Mutating a minibinder against an HMA domain-containing protein

The target was an HMA domain-containing protein from unclassified Actinomycetota, and the sequence shown may be one domain of it.

Target sequence: MDAVHIRTHGLEDDECAARVEMSICHLDGVASVIAVKSLDITSVLYFEDRVAPEDLLRAVRDAGFDAEIVRPEALAVAS

Starting binder sequence: GPSFYEIIASHKDGKEAEETALELAPSLMAEIRRKAAEGSEESLEEVKELLLDAYNGITALREIVAADNN

Backbone model:
């Protein structure tokens, strides 16, 4: 099991966050997902033998948002 | 109470650590969602701390699992 933080640009409201979460939670191998609009971050816990980070990025982009994987240090920058 | 990282890092068995992480993850995500919805500066800082705690806990889990599989 692994975790990834995805910078998710354009999470303007709770509907945007829910759309991202729904797109990701439909992937096989996703254990947990949370989109945090105030940080522009989507965090995913997943089974790396069933789903890849590239599949997670694609799911965010399919929901309509720009996405890149970020290092955990980047979470502290949004103060 | 102990953080998600502290709980996971206390395990010696990779299967037990993974089961515990799967058990606790929904509660951790629900807490993050509640604090993000509050919208205060204090709650946002707590959200950042919880996201880092989740990352550190999963990193510890991977190390325990890797040691177990050898």
């Amino acid at each position: 099991m692994d975790a990834v933080h995805i910078r998710t640009h354009g999470l303007e409201d709770d509907e945007c966050a829910a759309r991202v979460e729904m797109s990701i939670c439909h992937l096989d191998g996703v254990a947990s997902v949370i989109a945090v609009k105030s940080l522009d971050i989507t965090s995913v816990l997943y089974f790396e033998d069933r789903v890849a980070p590239e599949d997670l990025l694609r799911a965010v982009r399919d929901a309509g948002f720009d996405a890149e994987i970020v290092r955990p240090e980047a979470l502290a920058v949004a103060s | 109470g102990p953080s998600f990282y502290e709980i996971i890092a206390s395990h010696k068995d990779g299967k037990e650590a993974e089961e515990t992480a799967l058990e606790l993850a929904p509660s951790l995500m629900a807490e993050i969602r509640r604090k993000a919805a509050e919208g205060s500066e204090e709650s946002l800082e707590e959200v950042k701390e919880l996201l880092l705690d989740a990352y550190n806990g999963i990193t510890a889990l991977r190390e325990i699992v890797a040691a177990d599989n050898n």

All structures and effects on binding described here were computed, not measured in an experiment.

1. The starting design served as the first reference, the best design so far against which a round was compared. The first mutation was E23→R, in the binder's second helix, where the glutamate had no stable contact with the target. Predicted binding was essentially unchanged, and the mutation was not kept. The arginine found no partner either, which probably explains why reversing the charge mattered so little.

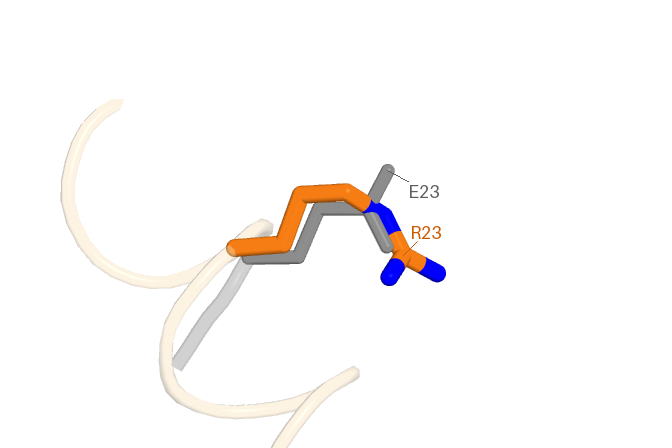
E23→R is shown with the old side chain in gray and the new one in orange; target residues, blue in the close-ups, are too distant to be drawn here. The close-ups each come from a single predicted structure, whose polar contacts are dashed; the text follows the consensus of the predictions, so the two can differ.

2. L44→F replaced a leucine in the binder's third helix that lay against target S38. The mutant was predicted to bind worse and was discarded. The model could not place it on the target with confidence, so no new contacts could be assigned. A rigid aromatic ring may have been harder to fit here than the smaller, more flexible leucine.

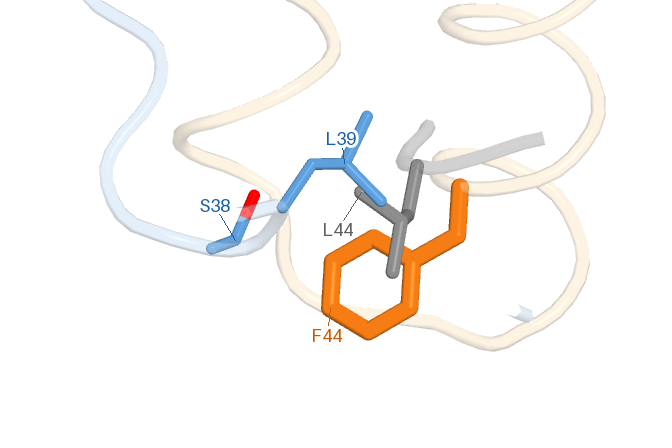
L44→F is shown with target residues S38 and L39.

3. H11→F changed a histidine in a binder loop that made no lasting contact with the target. The calculation neither favored nor disfavored it, and the histidine stayed. The phenylalanine also remained out of contact. A hydrophobic side chain generally aids binding by being buried against a partner, and this one apparently had none within reach.

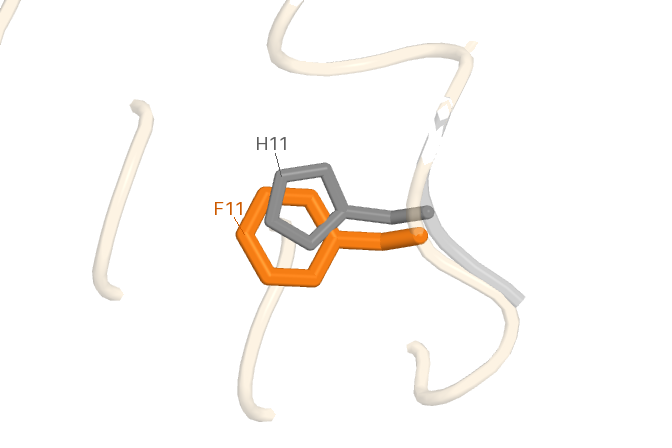
H11→F is shown with no target residue near enough to be drawn.

4. A25→Q lengthened a residue in the binder's second helix that only grazed target S32 and L45. The mutant was about as good a predicted binder as the reference and was not adopted. The glutamine did form a hydrogen bond with S32 and rest against L45. The cost of stripping water from its amide and immobilizing a flexible side chain may have offset those gains.

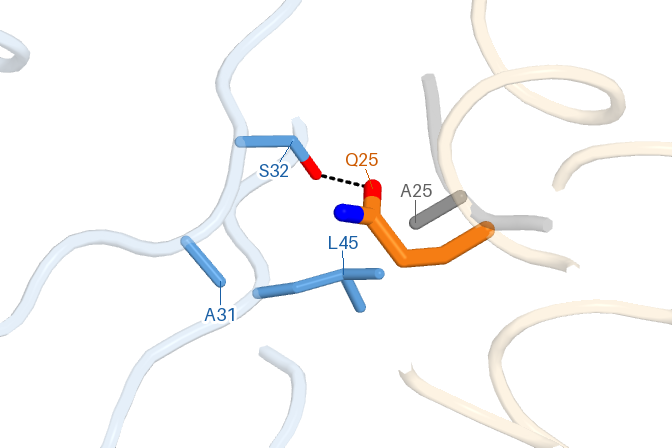
A25→Q is shown with target residues A31, S32 and L45.

5. R62→K exchanged one positive residue for another late in the binder's third helix. The arginine had touched target M1 and D2 and formed a salt bridge with D2. The calculation favored the mutant, which became the reference. Lysine kept both the packing and the salt bridge with D2 but lost the contact with M1. The charge pair thus survived the exchange, although the contacts did not explain the improvement.

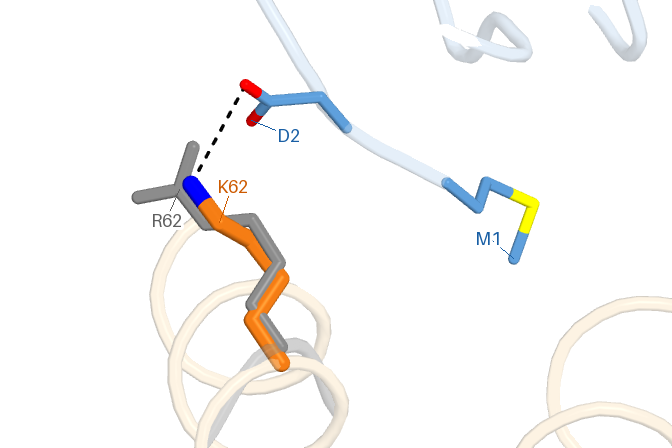
R62→K is shown with target residues M1 and D2.

6. E23→R was tried again, now with K62 in the binder and with the glutamate still making no stable target contact. The mutant was no more or less likely to bind, by the model, and the reference stood. As before, the arginine did not engage the target.

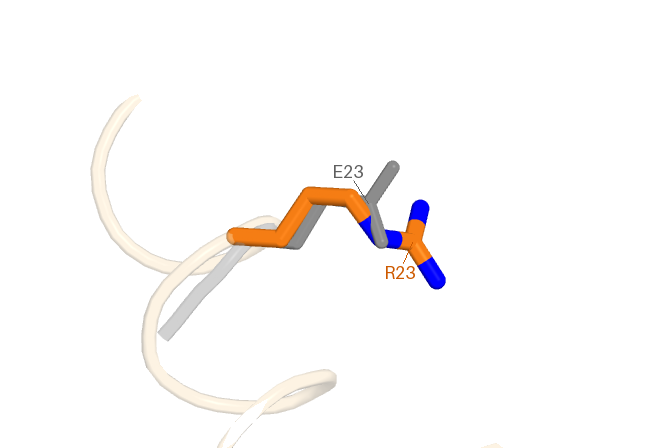
E23→R is shown in the binder carrying K62, with no target residue close enough to appear.

7. E23→R + L52→Q paired the same charge reversal with a change in the binder's third helix. E23 had no target partner, whereas L52 lay against target P72 and L75. The double mutant was predicted to bind more tightly, and both mutations were carried forward. R23 again made no stable contact, and Q52 only brushed target P72 and A76. Because E23→R alone had been neutral on the same reference, L52→Q was the likely source of the gain. The reduced packing did not explain it, but a polar amide may suit a partly exposed position better than a leucine does.

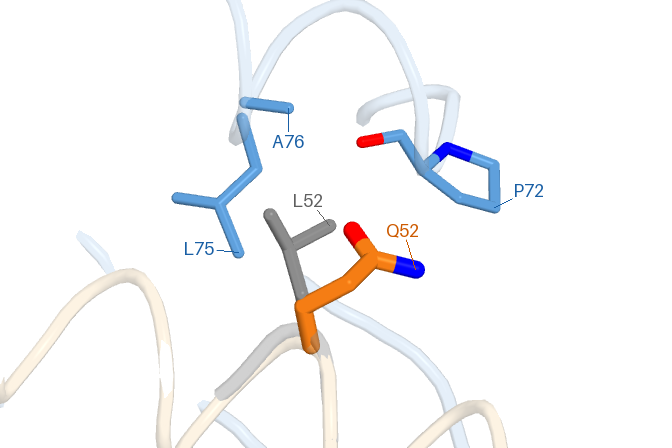
L52→Q is shown with target residues P72, L75 and A76.

8. Y55→Q removed an aromatic ring from the binder's third helix, where it had rested on target A3 and P72. The result was a better predicted binder and the new reference. Glutamine preserved the contact with P72 and formed a hydrogen bond with target H5. Its amide can both donate and accept hydrogen bonds, making it a plausible match for a histidine. Contacts also shifted elsewhere: binder L44 moved from target S38 to L39, and binder V47 lost touch with L39. The gain may therefore have reflected a small reseating of the helix as well as the new bond.

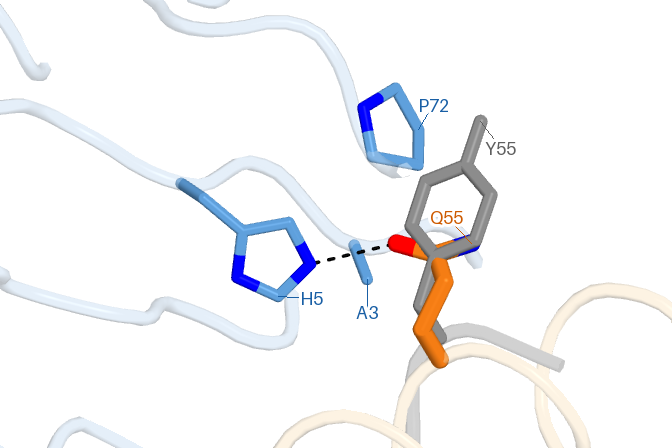
Y55→Q is shown with target residues A3, H5 and P72.

9. L51→F enlarged a residue of the binder's third helix that touched target L75. The calculation strongly disfavored it, and leucine was retained. The phenylalanine lay against target V36, L39, I41 and S43 instead of L75, while binder L44 regained its contact with S38. A broader set of contacts was evidently no guarantee of a better fit. The ring may have wedged against the target's strands and disturbed the way the helix sat.

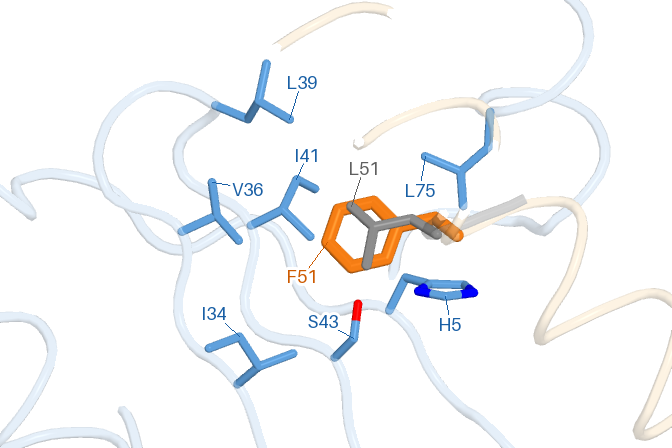
L51→F is shown with nearby target residues, including V36, L39, I41, S43 and L75.

10. K62→R restored the binder's original residue at this position, where the lysine had packed against target D2 and formed a salt bridge with it. The mutant was predicted to bind better and became the reference. Arginine kept those interactions, and added a salt bridge with target E48 and a hydrogen bond to the backbone of target M1. Elsewhere, binder E18 gained a contact with target F47, and binder L51 lost its contact with L75. Arginine's broad guanidinium group can serve several partners at once, but it had not reached E48 before round 5. The intervening mutations may have repositioned it, which would explain why the preference between lysine and arginine reversed.

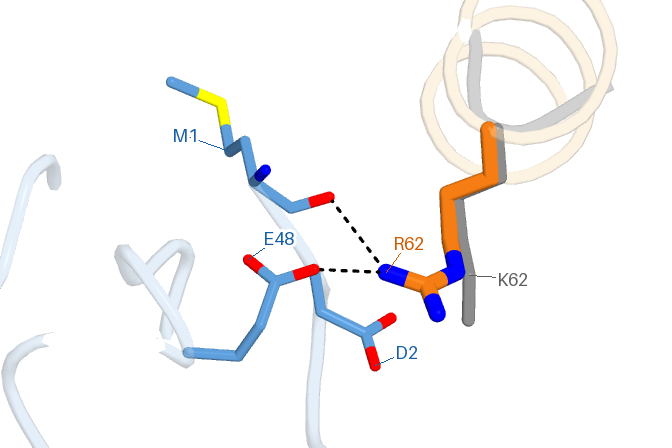
K62→R is shown with target residues M1, D2 and E48.

11. Q52→N shortened by one methylene group a binder side chain that now lightly touched target P72 and L75. This mutant was predicted to bind more weakly, so glutamine stayed. The asparagine had no stable contact with the target. Since the amide was conserved, polarity alone seemed insufficient, and the position may also have needed some reach.

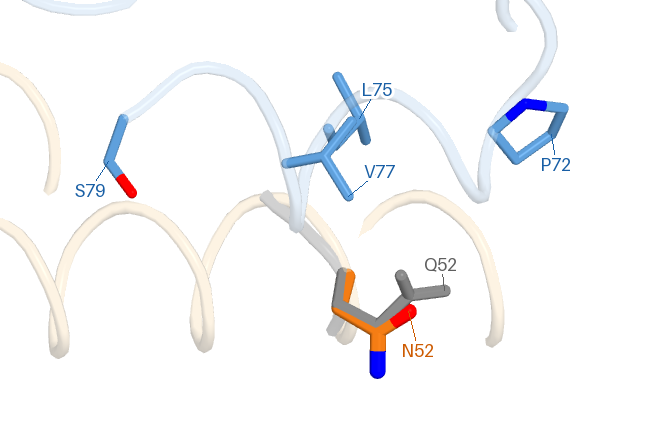
Q52→N is shown with target residues P72, L75, V77 and S79.

12. L22→I + Q52→R altered the binder's second and third helices together. L22 had packed against target M1 and F47, and Q52 had grazed target P72 and L75. The calculation found little to choose between this mutant and the reference, and neither mutation was kept. Isoleucine maintained the contacts with M1 and F47, and arginine lay against target A76, while binder E18 lost its contact with F47. Both replacements may have been tolerated, but opposing effects could not be excluded because neither was tested alone.

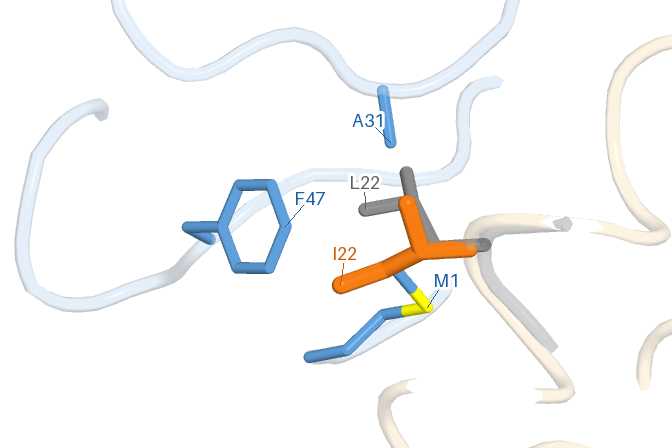
L22→I is shown with target residues M1, A31 and F47.

13. I58→K put a positive charge into the binder's third helix, where the isoleucine had nestled among target M1, D2, A3 and L45. The mutant was far less likely to bind, by the model, and was rejected. No reliable bound arrangement emerged. Despite the nearby acidic D2, the lysine probably had to bury its charge against a largely nonpolar patch while giving up the isoleucine's close fit.

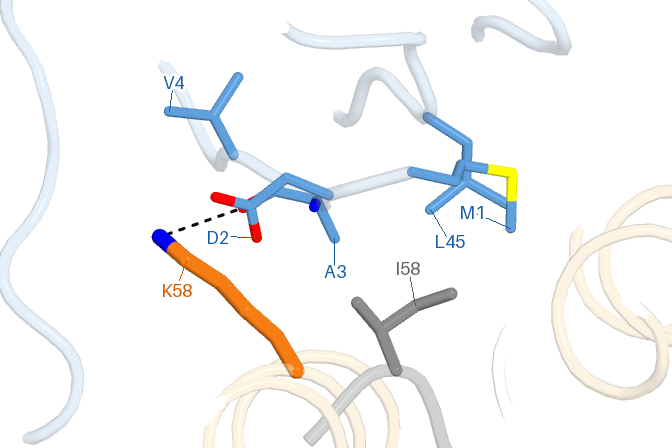
I58→K is shown with target residues M1, D2, A3, V4 and L45.

14. K48→R changed a lysine in the binder's third helix that rested on target L39. Predicted binding stayed about level, and the lysine remained. Arginine kept the L39 contact and also reached target A78. Both residues have a long aliphatic stem that can lie against a leucine, which may be why they were interchangeable.

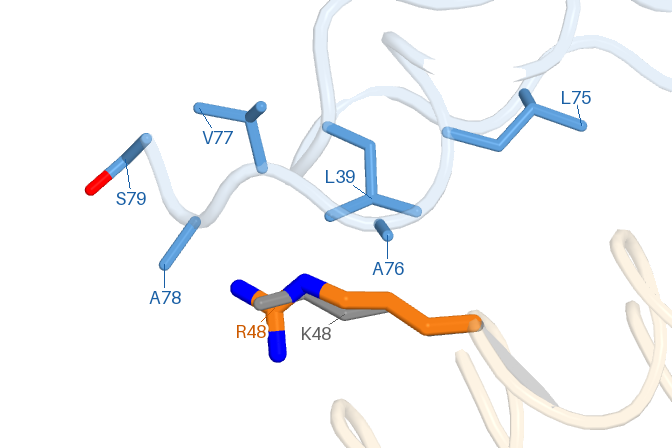
K48→R is shown with target L39 and the stretch from L75 to S79.

15. R33→N + L61→I changed two separate parts of the interface. Binder R33, in the second helix, had formed a salt bridge with target E21 and packed against target I34; binder L61, in the third, had touched target M1. The pair made a much poorer predicted binder and was dropped. The complex was too uncertain for new contacts to be read. Asparagine lacks the charge and length to reproduce the salt bridge, and isoleucine, branched close to the backbone, may have fitted M1 less well. The loss could not be assigned to either mutation alone.

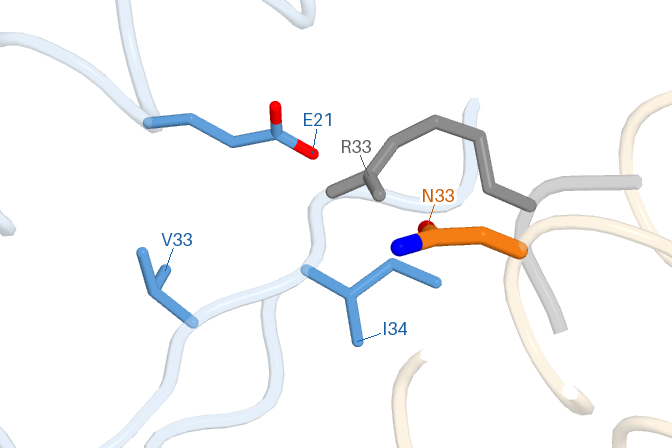
R33→N is shown with target residues E21, V33 and I34.

16. Q52→Y placed an aromatic residue where the binder's glutamine had made only glancing contact with target P72 and L75. The mutant was predicted to bind about as well as the reference, which was retained. Tyrosine packed against target L75 and A76 and hydrogen-bonded to the backbone of both. As in round 4, extra contacts brought no clear benefit, perhaps because the polar groups involved had to give up equally good bonds to water.

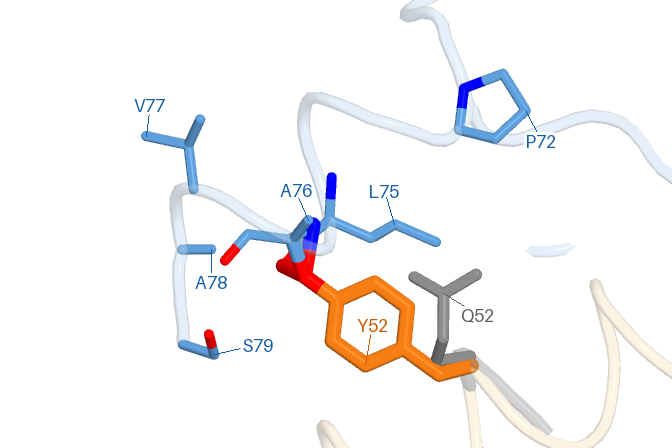
Q52→Y is shown with target P72 and the stretch from L75 to S79.

The best design overall was the reference established in round 10. It differed from the start by E23→R + L52→Q + Y55→Q, with position 62 back to arginine. It was predicted to bind far better than the starting design, and its interface was modelled with confidence.

Final binder sequence: GPSFYEIIASHKDGKEAEETALRLAPSLMAEIRRKAAEGSEESLEEVKELLQDAQNGITALREIVAADNN

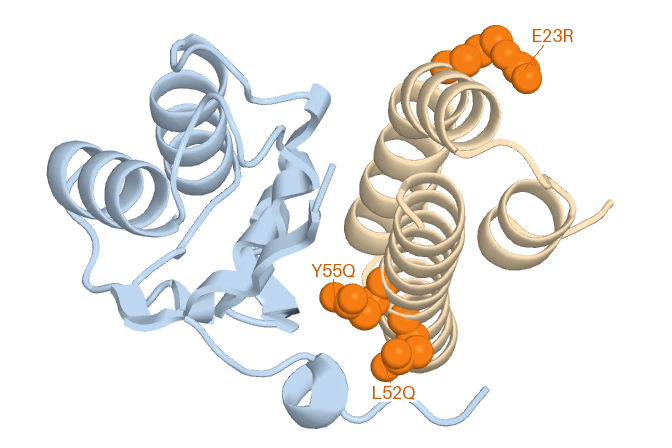
The whole final complex is shown with the target in pale blue, the binder in pale orange and the side chains that differ from the start as orange spheres.

Taken together, the predictions favored a binder whose second and third helices covered the target's nonpolar surface with closely fitting, mostly aliphatic side chains. Binder I58 lay against target M1, D2, A3 and L45, with binder L61 also on M1 and binder L22 on M1 and F47. Binder M29 covered target S32, I34 and L45, and binder I32 also touched I34. Binder V47 met target V36, while binder L44 and K48 rested on target L39. Of these, M29, I32 and V47 were never varied, so their roles were inferred from structure alone.

Around that surface, the calculation favored polar residues with specific partners: glutamine at binder position 55 for target H5, and a positive residue at 62 for target D2. In the final setting arginine was preferred there, and it also reached target E48 and the M1 backbone. Binder E18 bonded to that backbone too, and binder R33 paired with target E21, although neither was tested alone. Position 52 appeared to suit a fairly long side chain with a polar end, with glutamine and tyrosine faring better than leucine or asparagine.

The predictions argued against lysine at binder position 58, phenylalanine at 44 or 51, and the combination R33→N + L61→I. They offered little reward for changing residues out of contact, such as 11 and 23, or simply for adding contacts at 25, 48 and 52.